# Shaping a helical minibinder against a Staphylococcus phage protein

The target is a phage protein from Staphylococcus, or possibly one domain of it. Its binding site spans strands, a short helix and nearby loops, which a 92-residue minibinder meets with its third and fourth helices. All structures and outcomes here are computed, not measured.

Target sequence: MKIKTKKQLNLPQLIEYAWENGIKGETFYARETGMENVHFNTSGRAEFSSVHQFSSDDYFTVEVADEITEDTEFQNIVEVTTDDLFATWEDASISTWKSEYSKEFHAYIDGEFKCIWRDGKLVE

Starting binder: NAAYRALRDMLREIERAVEDFDPEFREEMYRAFRVLRDMLDNEESLDELIHTIKRIIFEVQREYPGSPEAKVVIKLLKPLAKSVIAAARAQQ

Folding the sequences together gives this model.
């Protein structure tokens, strides 16, 4: 199962990410408050403004789809035990709370709880 | 052993934290904590201890919805459960 996560990429990493993923018609802004940007046009070419400058410590926040692991942290998860008790954990991963008595873990994703782990393994 | 001693010390601190709570609620909590202390004194399985702590959390949530004192007890029990889990993994 994949979820959308945010990553901070520097400029070379952004370009590599965009070309590897076929990004087209999108603009990425350096830092949360920066006006500096890179635009990937409809053909996927990177366009730079002649008035913008970038440094090695500039970062771009991108939303990527990543596979869930047992170490992925969620704002909220619910554990169901083998005797059907419920426990809610904040800012936690499966690896933090997993025990022999864990039957399921549910994560709060996109406004709902989805089962992400059952019977000792991640849901595919 | 040192892991069980450390866990007993944490439980003692939880017992102290509820000392001034409502007497009826406090006594219910002391009964639950005594189950945990007995398990620690007998060095019962850490996985069984984890499960018992989770059961106590669920039962407190169900029996005392909206209680500020119950919320405090739950907040104190979560670090204890995490420490038990860490101790269980160190034995593997």
């Amino acid at each position: 199962m994949k979820i959308k996560t945010k990553k901070q990429l520097n400029l070379p990493q952004l370009i590599e990410y965009a070309w590897e993923n076929g990004i087209k018609g999108e603009t990425f802004y350096a830092r949360e408050t920066g006006m500096e940007n890179v635009h990937f046009n409809t053909s996927g070419r990177a366009e730079f403004s002649s008035v913008h400058q970038f440094s090695s410590d500039d970062y771009f926040t991108v939303e990527v789809a990543d596979e869930i692991t047992e170490d992925t942290e969620f704002q909220n998860i619910v554990e169901v035990t083998t005797d059907d008790l419920f426990a809610t954990w904040e800012d936690a991963s499966i690896s933090t709370w997993k025990s022999e008595y864990s039957k399921e873990f549910h994560a709060y994703i996109d406004g709902e709880f989805k089962c992400i782990w059952r019977d000792g393994k991640l849901v595919e | 052993n040192a892991a069980y001693r450390a866990l007993r010390d944490m439980l003692r601190e939880i017992e102290r934290a509820v000392e001034d709570f409502d007497p009826e609620f406090r006594e219910e909590m002391y009964r639950a904590f005594r189950v945990l202390r007995d398990m620690l004194d007998n060095e019962e399985s850490l996985d069984e201890l984890i499960h018992t702590i989770k059961r106590i959390i669920f039962e407190v949530q169900r029996e005392y919805p909206g209680s500020p004192e119950a919320k405090v007890v739950i907040k104190l029990l979560k670090p204890l459960a995490k420490s038990v889990i860490a101790a269980a993994r160190a034995q593997q």

Each step applies swaps to the best binder so far, called the reference. Swapped residues belong to the binder, and the partners they touch belong to the target.

## Step 1: p.Arg55Met and p.Ile57Leu

In helix 3, Arg55 forms a salt bridge with target Asp83 and rests on target Leu85, while Ile57 lies against Trp89. Predicted affinity goes down, so the starting binder remains the reference. Both new side chains keep the nonpolar contacts, but methionine cannot pair with Asp83. Losing the positive charge is a plausible cause, although Leu57 may contribute.

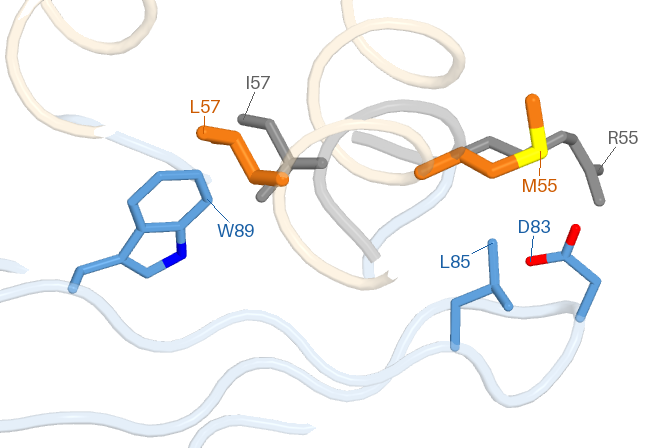
Swaps p.Arg55Met and p.Ile57Leu with target Asp83, Leu85 and Trp89; old side chains are gray, new ones orange and target residues blue. Only one of the repeated predictions is pictured each time, with dashes for its possible hydrogen bonds; the text counts only contacts that most of the models share.

## Step 2: p.Lys78Val and p.Arg89Ala

In helix 4, Lys78 lies across target Trp89 and Trp97, pairs with Glu90 and hydrogen-bonds to the Thr88 backbone. Arg89 bonds to the backbone of Ser95 and Lys98. The model suggests this is probably a worse binder. Val78 keeps only Trp97, and Ala89 has no lasting partner, so either shortened side chain could explain the loss.

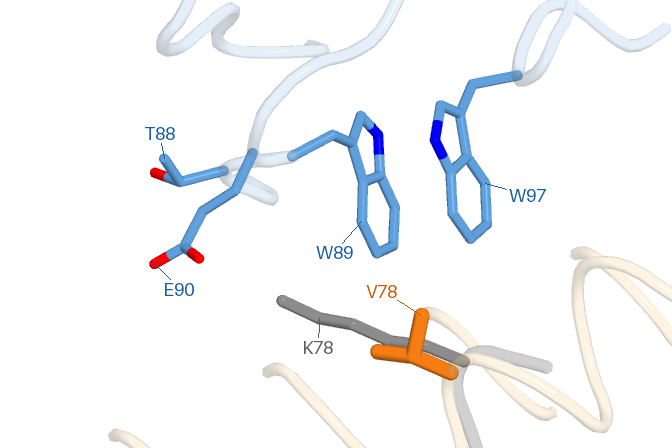
Swap p.Lys78Val with target Thr88, Trp89, Glu90 and Trp97.

## Step 3: p.Glu48Asp and p.Lys78Pro

Glu48, in helix 3, touches and hydrogen-bonds to target Tyr101; Lys78 spans the two tryptophans and makes its polar links. The change seems to do nothing to predicted binding and is set aside. Asp48 keeps the hydrogen bond, though near the like-charged Glu100. Pro78 touches both tryptophans and nothing else, suggesting that lysine's polar links are dispensable.

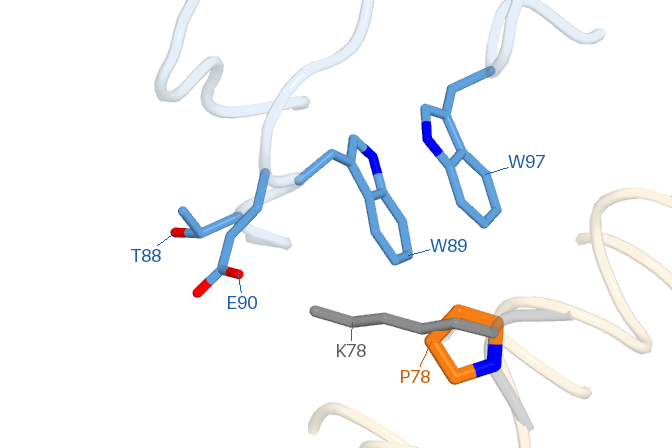
Swap p.Lys78Pro with target Thr88, Trp89, Glu90 and Trp97.

## Step 4: p.Phe58Tyr and p.Ile85Thr

Phe58, in helix 3, rests on target Leu85, and Ile85, in helix 4, on Trp97. Predicted affinity after these swaps stands below that of the reference. Tyr58 additionally reaches Phe86 and Thr85 still meets Trp97, but binder Lys78 loses that ring. A smaller, more polar threonine may cover the tryptophan less well, though the tyrosine could also be responsible.

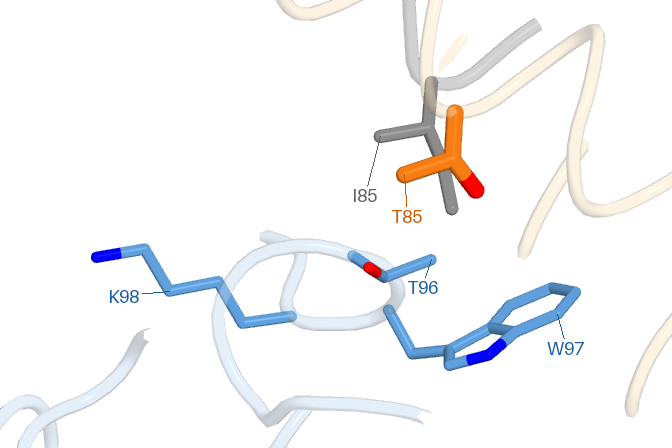
Swap p.Ile85Thr with target Thr96, Trp97 and Lys98.

## Step 5: p.Arg55Glu and p.Lys82Leu

Arg55 pairs with target Asp83, while Lys82, in helix 4, lies against Thr96 and Trp97. The variant's computed affinity decreases relative to the reference. Glu55 puts a negative charge beside Asp83, making repulsion a likely factor. Leu82 also gives up Thr96, and binder Glu48 loses its hydrogen bond to Tyr101.

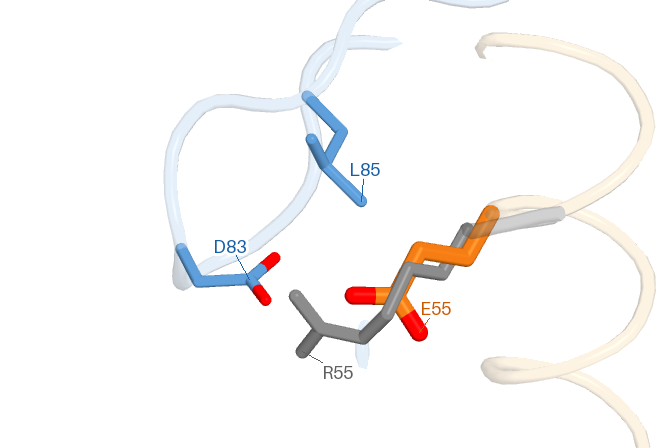
Swap p.Arg55Glu with target Asp83 and Leu85.

## Step 6: p.Asp47Val and p.His51Arg

In helix 3, Asp47 touches target Tyr101 and Glu100, despite sharing the latter's charge. His51 sits against Thr81 and Tyr101 and hydrogen-bonds to Asp83. The affinity prediction points down. Neither replacement holds a lasting contact, so this end of the interface appears to lose its grip, with no way to apportion the effect.

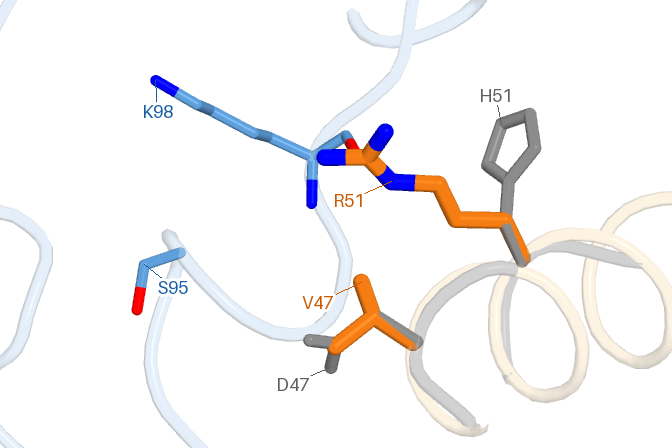
Swaps p.His51Arg and p.Asp47Val with target Ser95 and Lys98, the old binder overlaid on the new pose.

## Step 7: p.Glu48Lys and p.Arg55Lys

Glu48 bonds to target Tyr101, and Arg55 engages Asp83 and Leu85. In the model this is probably a neutral change, and the reference stays. Lys48 only grazes Tyr101, while Lys55 keeps Leu85 without the salt bridge. Since the methionine and glutamate variants fare worse, positive charge at position 55 may matter more than the bridge itself.

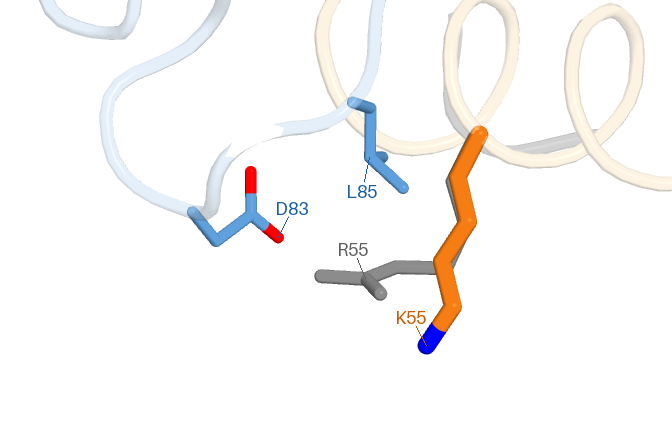
Swap p.Arg55Lys with target Asp83 and Leu85.

## Step 8: p.Phe58Trp and p.Arg89Met

Phe58 contacts target Leu85, and Arg89 holds the backbone of Ser95 and Lys98. The change seems to hurt predicted binding. Trp58 adds contact with Phe86, but Met89 finds no stable partner. Methionine's side chain cannot donate hydrogen bonds to backbone carbonyls, which may account for the drop; the larger ring is another candidate.

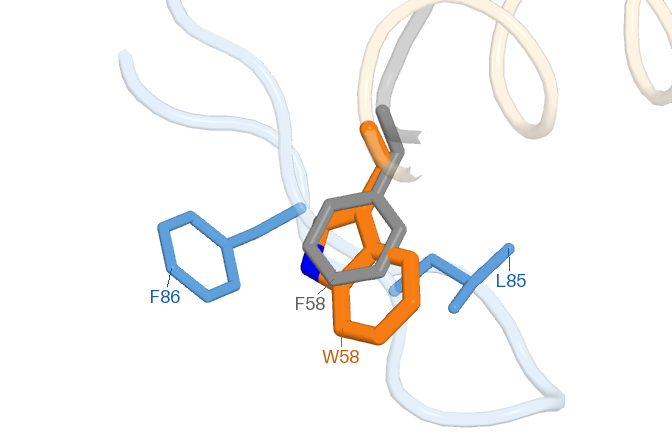
Swap p.Phe58Trp with target Leu85 and Phe86.

## Step 9: p.Ile85Leu and p.Arg89Glu

Ile85 leans on target Trp97, one helical turn from Arg89 and its backbone bonds. Modelled affinity ends up below that of the reference. Binder Leu85 retains Trp97, whereas Glu89 merely brushes Ser95. A carboxylate is a poor partner for carbonyl oxygens, so the charge reversal is the likelier cause.

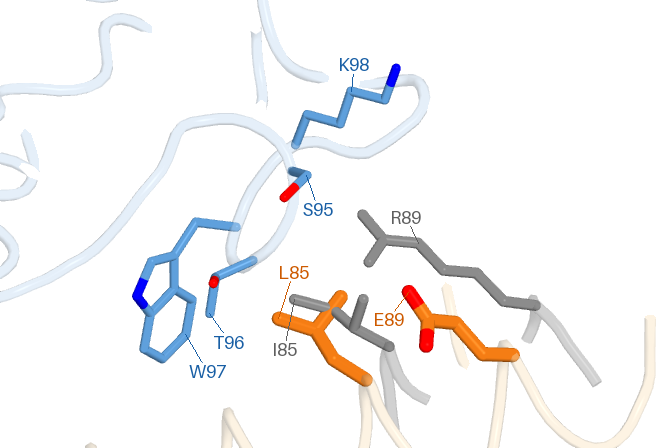
Swaps p.Ile85Leu and p.Arg89Glu with target Ser95, Thr96, Trp97 and Lys98.

## Step 10: p.Phe58Asp and p.Arg89Trp

Phe58 sits on target Leu85, while Arg89 reaches the Ser95 and Lys98 backbone. This variant has decreased predicted affinity relative to the reference. Asp58 keeps Leu85 and gains a hydrogen bond to the Phe86 backbone, but Trp89 of the binder scarcely meets Ser95. The new bond apparently cannot offset losing the arginine or placing a charge on a nonpolar patch.

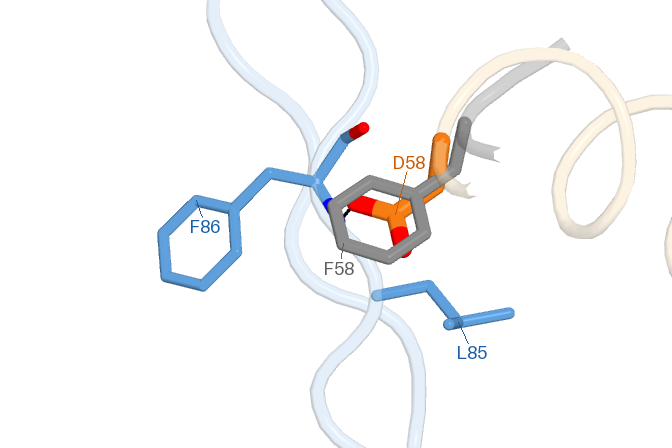
Swap p.Phe58Asp with target Leu85 and Phe86.

## Step 11: p.Lys78Gln and p.Ala81Gly

Lys78 engages target Thr88, Glu90 and both tryptophans, and Ala81, a turn along, touches Trp97. Predicted affinity goes up, and this design becomes the reference. Gln78 keeps both tryptophans, while Gly81 hardly reaches Trp97. Binder Lys75 takes over the salt bridge to Glu90, and binder Phe58 gains target Phe86. Removing alanine's methyl group may let the helix settle more comfortably, but neither swap is tested alone.

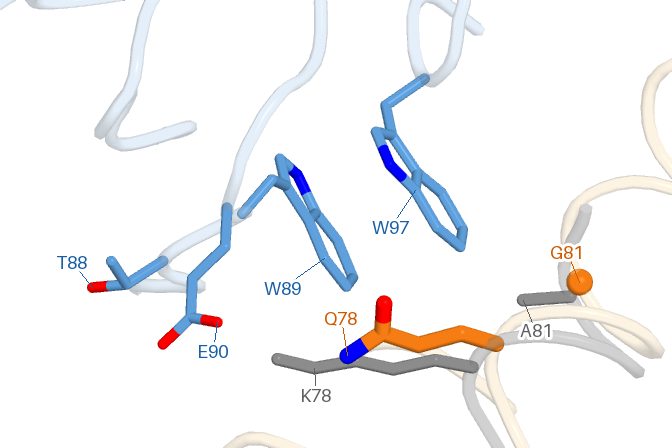
Swaps p.Lys78Gln and p.Ala81Gly with target Thr88, Trp89, Glu90 and Trp97.

## Step 12: p.Phe58Trp and p.Ile85Ala

Phe58 now touches target Leu85 and Phe86, and Ile85 still covers Trp97. The prediction marks this as probably a far worse binder. Trp58 keeps the same partners, but Ala85 leaves Trp97 and only skims Thr96. Binder Arg89 shifts one backbone bond from Lys98 to Thr96. Uncovering the tryptophan likely costs much, perhaps compounded by bulk at position 58.

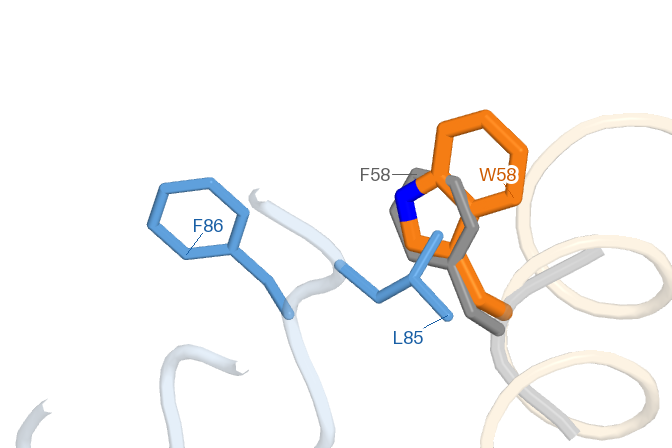
Swap p.Phe58Trp with target Leu85 and Phe86.

## Step 13: p.Gln78Met and p.Ile85Arg

Gln78 lies across target Trp89 and Trp97, and Ile85 meets the latter. The change seems to hurt modelled binding severely. Met78 preserves both contacts, while Arg85 abandons Trp97 for Thr96 and backbone bonds to Ser95, Thr96 and Lys98. Farther away, binder His51 loses Asp83 and binder Asp47 loses Glu100. Extra hydrogen bonds appear to be a poor substitute for nonpolar contact with Trp97.

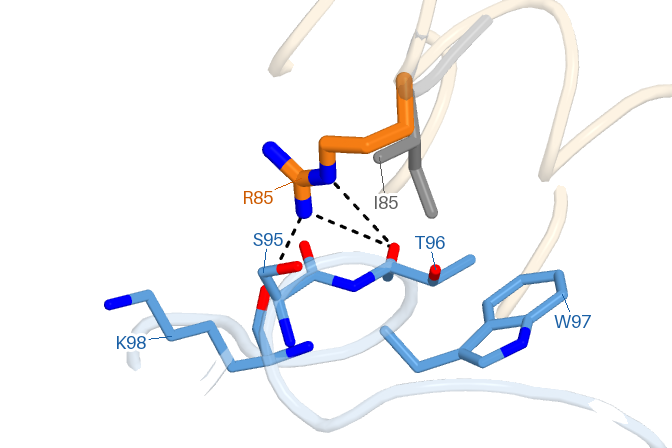
Swap p.Ile85Arg with target Ser95, Thr96, Trp97 and Lys98, the old binder overlaid on the new pose.

## Step 14: p.Glu48Tyr and p.Lys75Tyr

Glu48 bonds to target Tyr101, and Lys75, in helix 4, pairs with Glu90. Predicted affinity stands level with that of the reference, which is retained. Tyr48 only glances off Tyr101, and Tyr75 has no persistent partner. Both original polar contacts therefore look expendable.

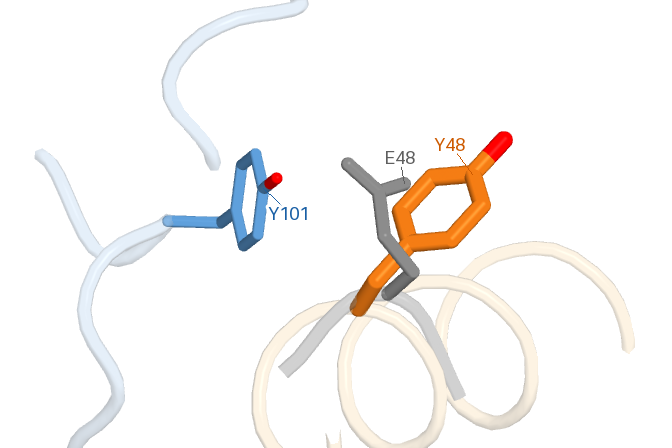
Swap p.Glu48Tyr with target Tyr101.

## Step 15: p.Phe58Ala and p.Ile85Leu

Phe58 rests on target Leu85 and Phe86, and Ile85 on Trp97. Computed affinity increases, making this variant the new reference. Ala58 touches Ala87 instead, and binder Gln61 now contacts Thr88 and bonds to its backbone. Binder Leu85 keeps Trp97 and adds Ser99. Removing the ring may let helix 3 approach the strand, although the swaps share the credit. Leucine's appearance here also suggests that glutamate drives the loss in step 9.

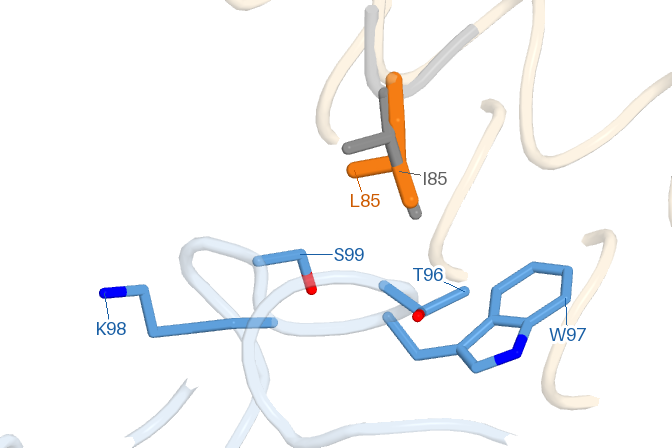
Swap p.Ile85Leu with target Thr96, Trp97, Lys98 and Ser99.

## Step 16: p.Lys82Pro and p.Ser83Ala

Lys82 touches target Trp97, while neighbouring Ser83 has no regular partner. The predicted affinity is down, and the swaps are dropped. Pro82 still meets Trp97 and Ala83 remains free, but binder Arg89 loses Lys98 and binder Asp47 loses Glu100. Despite new contacts from binder Ile50 and Lys54, proline may distort helix 4 enough to weaken the fit.

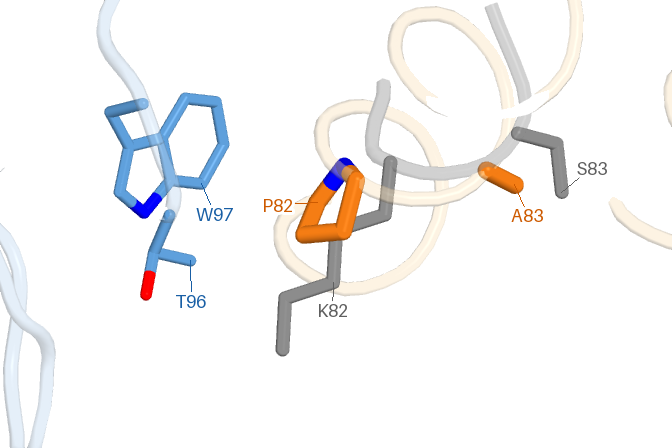
Swaps p.Lys82Pro and p.Ser83Ala with target Thr96 and Trp97.

## What this target asks of a binder

The best design comes from step 15 and carries p.Phe58Ala, p.Lys78Gln, p.Ala81Gly and p.Ile85Leu. It is predicted to bind far better than the starting binder, with a confidently modelled interface.

Final binder: NAAYRALRDMLREIERAVEDFDPEFREEMYRAFRVLRDMLDNEESLDELIHTIKRIIAEVQREYPGSPEAKVVIKLLQPLGKSVLAAARAQQ

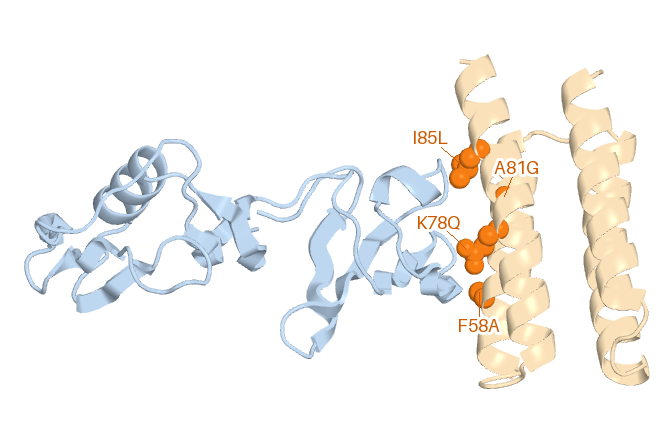
The final complex, with the target pale blue, the binder pale orange and side chains that differ from the start as orange spheres.

The predictions favor covering target Trp89 and Trp97. Binder Ile57 and Gln78 meet the first, and Gln78, Lys82 and Leu85 the second. Position 85 appears to need a sizeable aliphatic side chain, while position 78 needs no charge. Binder Lys54, never swapped, touches both rings, pairs with target Glu79 and hydrogen-bonds to Ser99 and the Trp97 backbone.

Around this core, the predictions favor arginine at binder position 89 for the target backbone, a positive residue at 55, and keeping Asp47 and His51 by the target's loops. Small residues at 58 and 81 suit the best design, with binder Gln61 reaching target Thr88, while positions 48 and 75 seem tolerant.

As far as paired swaps can show, the choices to avoid are alanine, threonine or arginine at 85, replacing Arg89, an acid at 55, larger rings at 58 and proline at 82.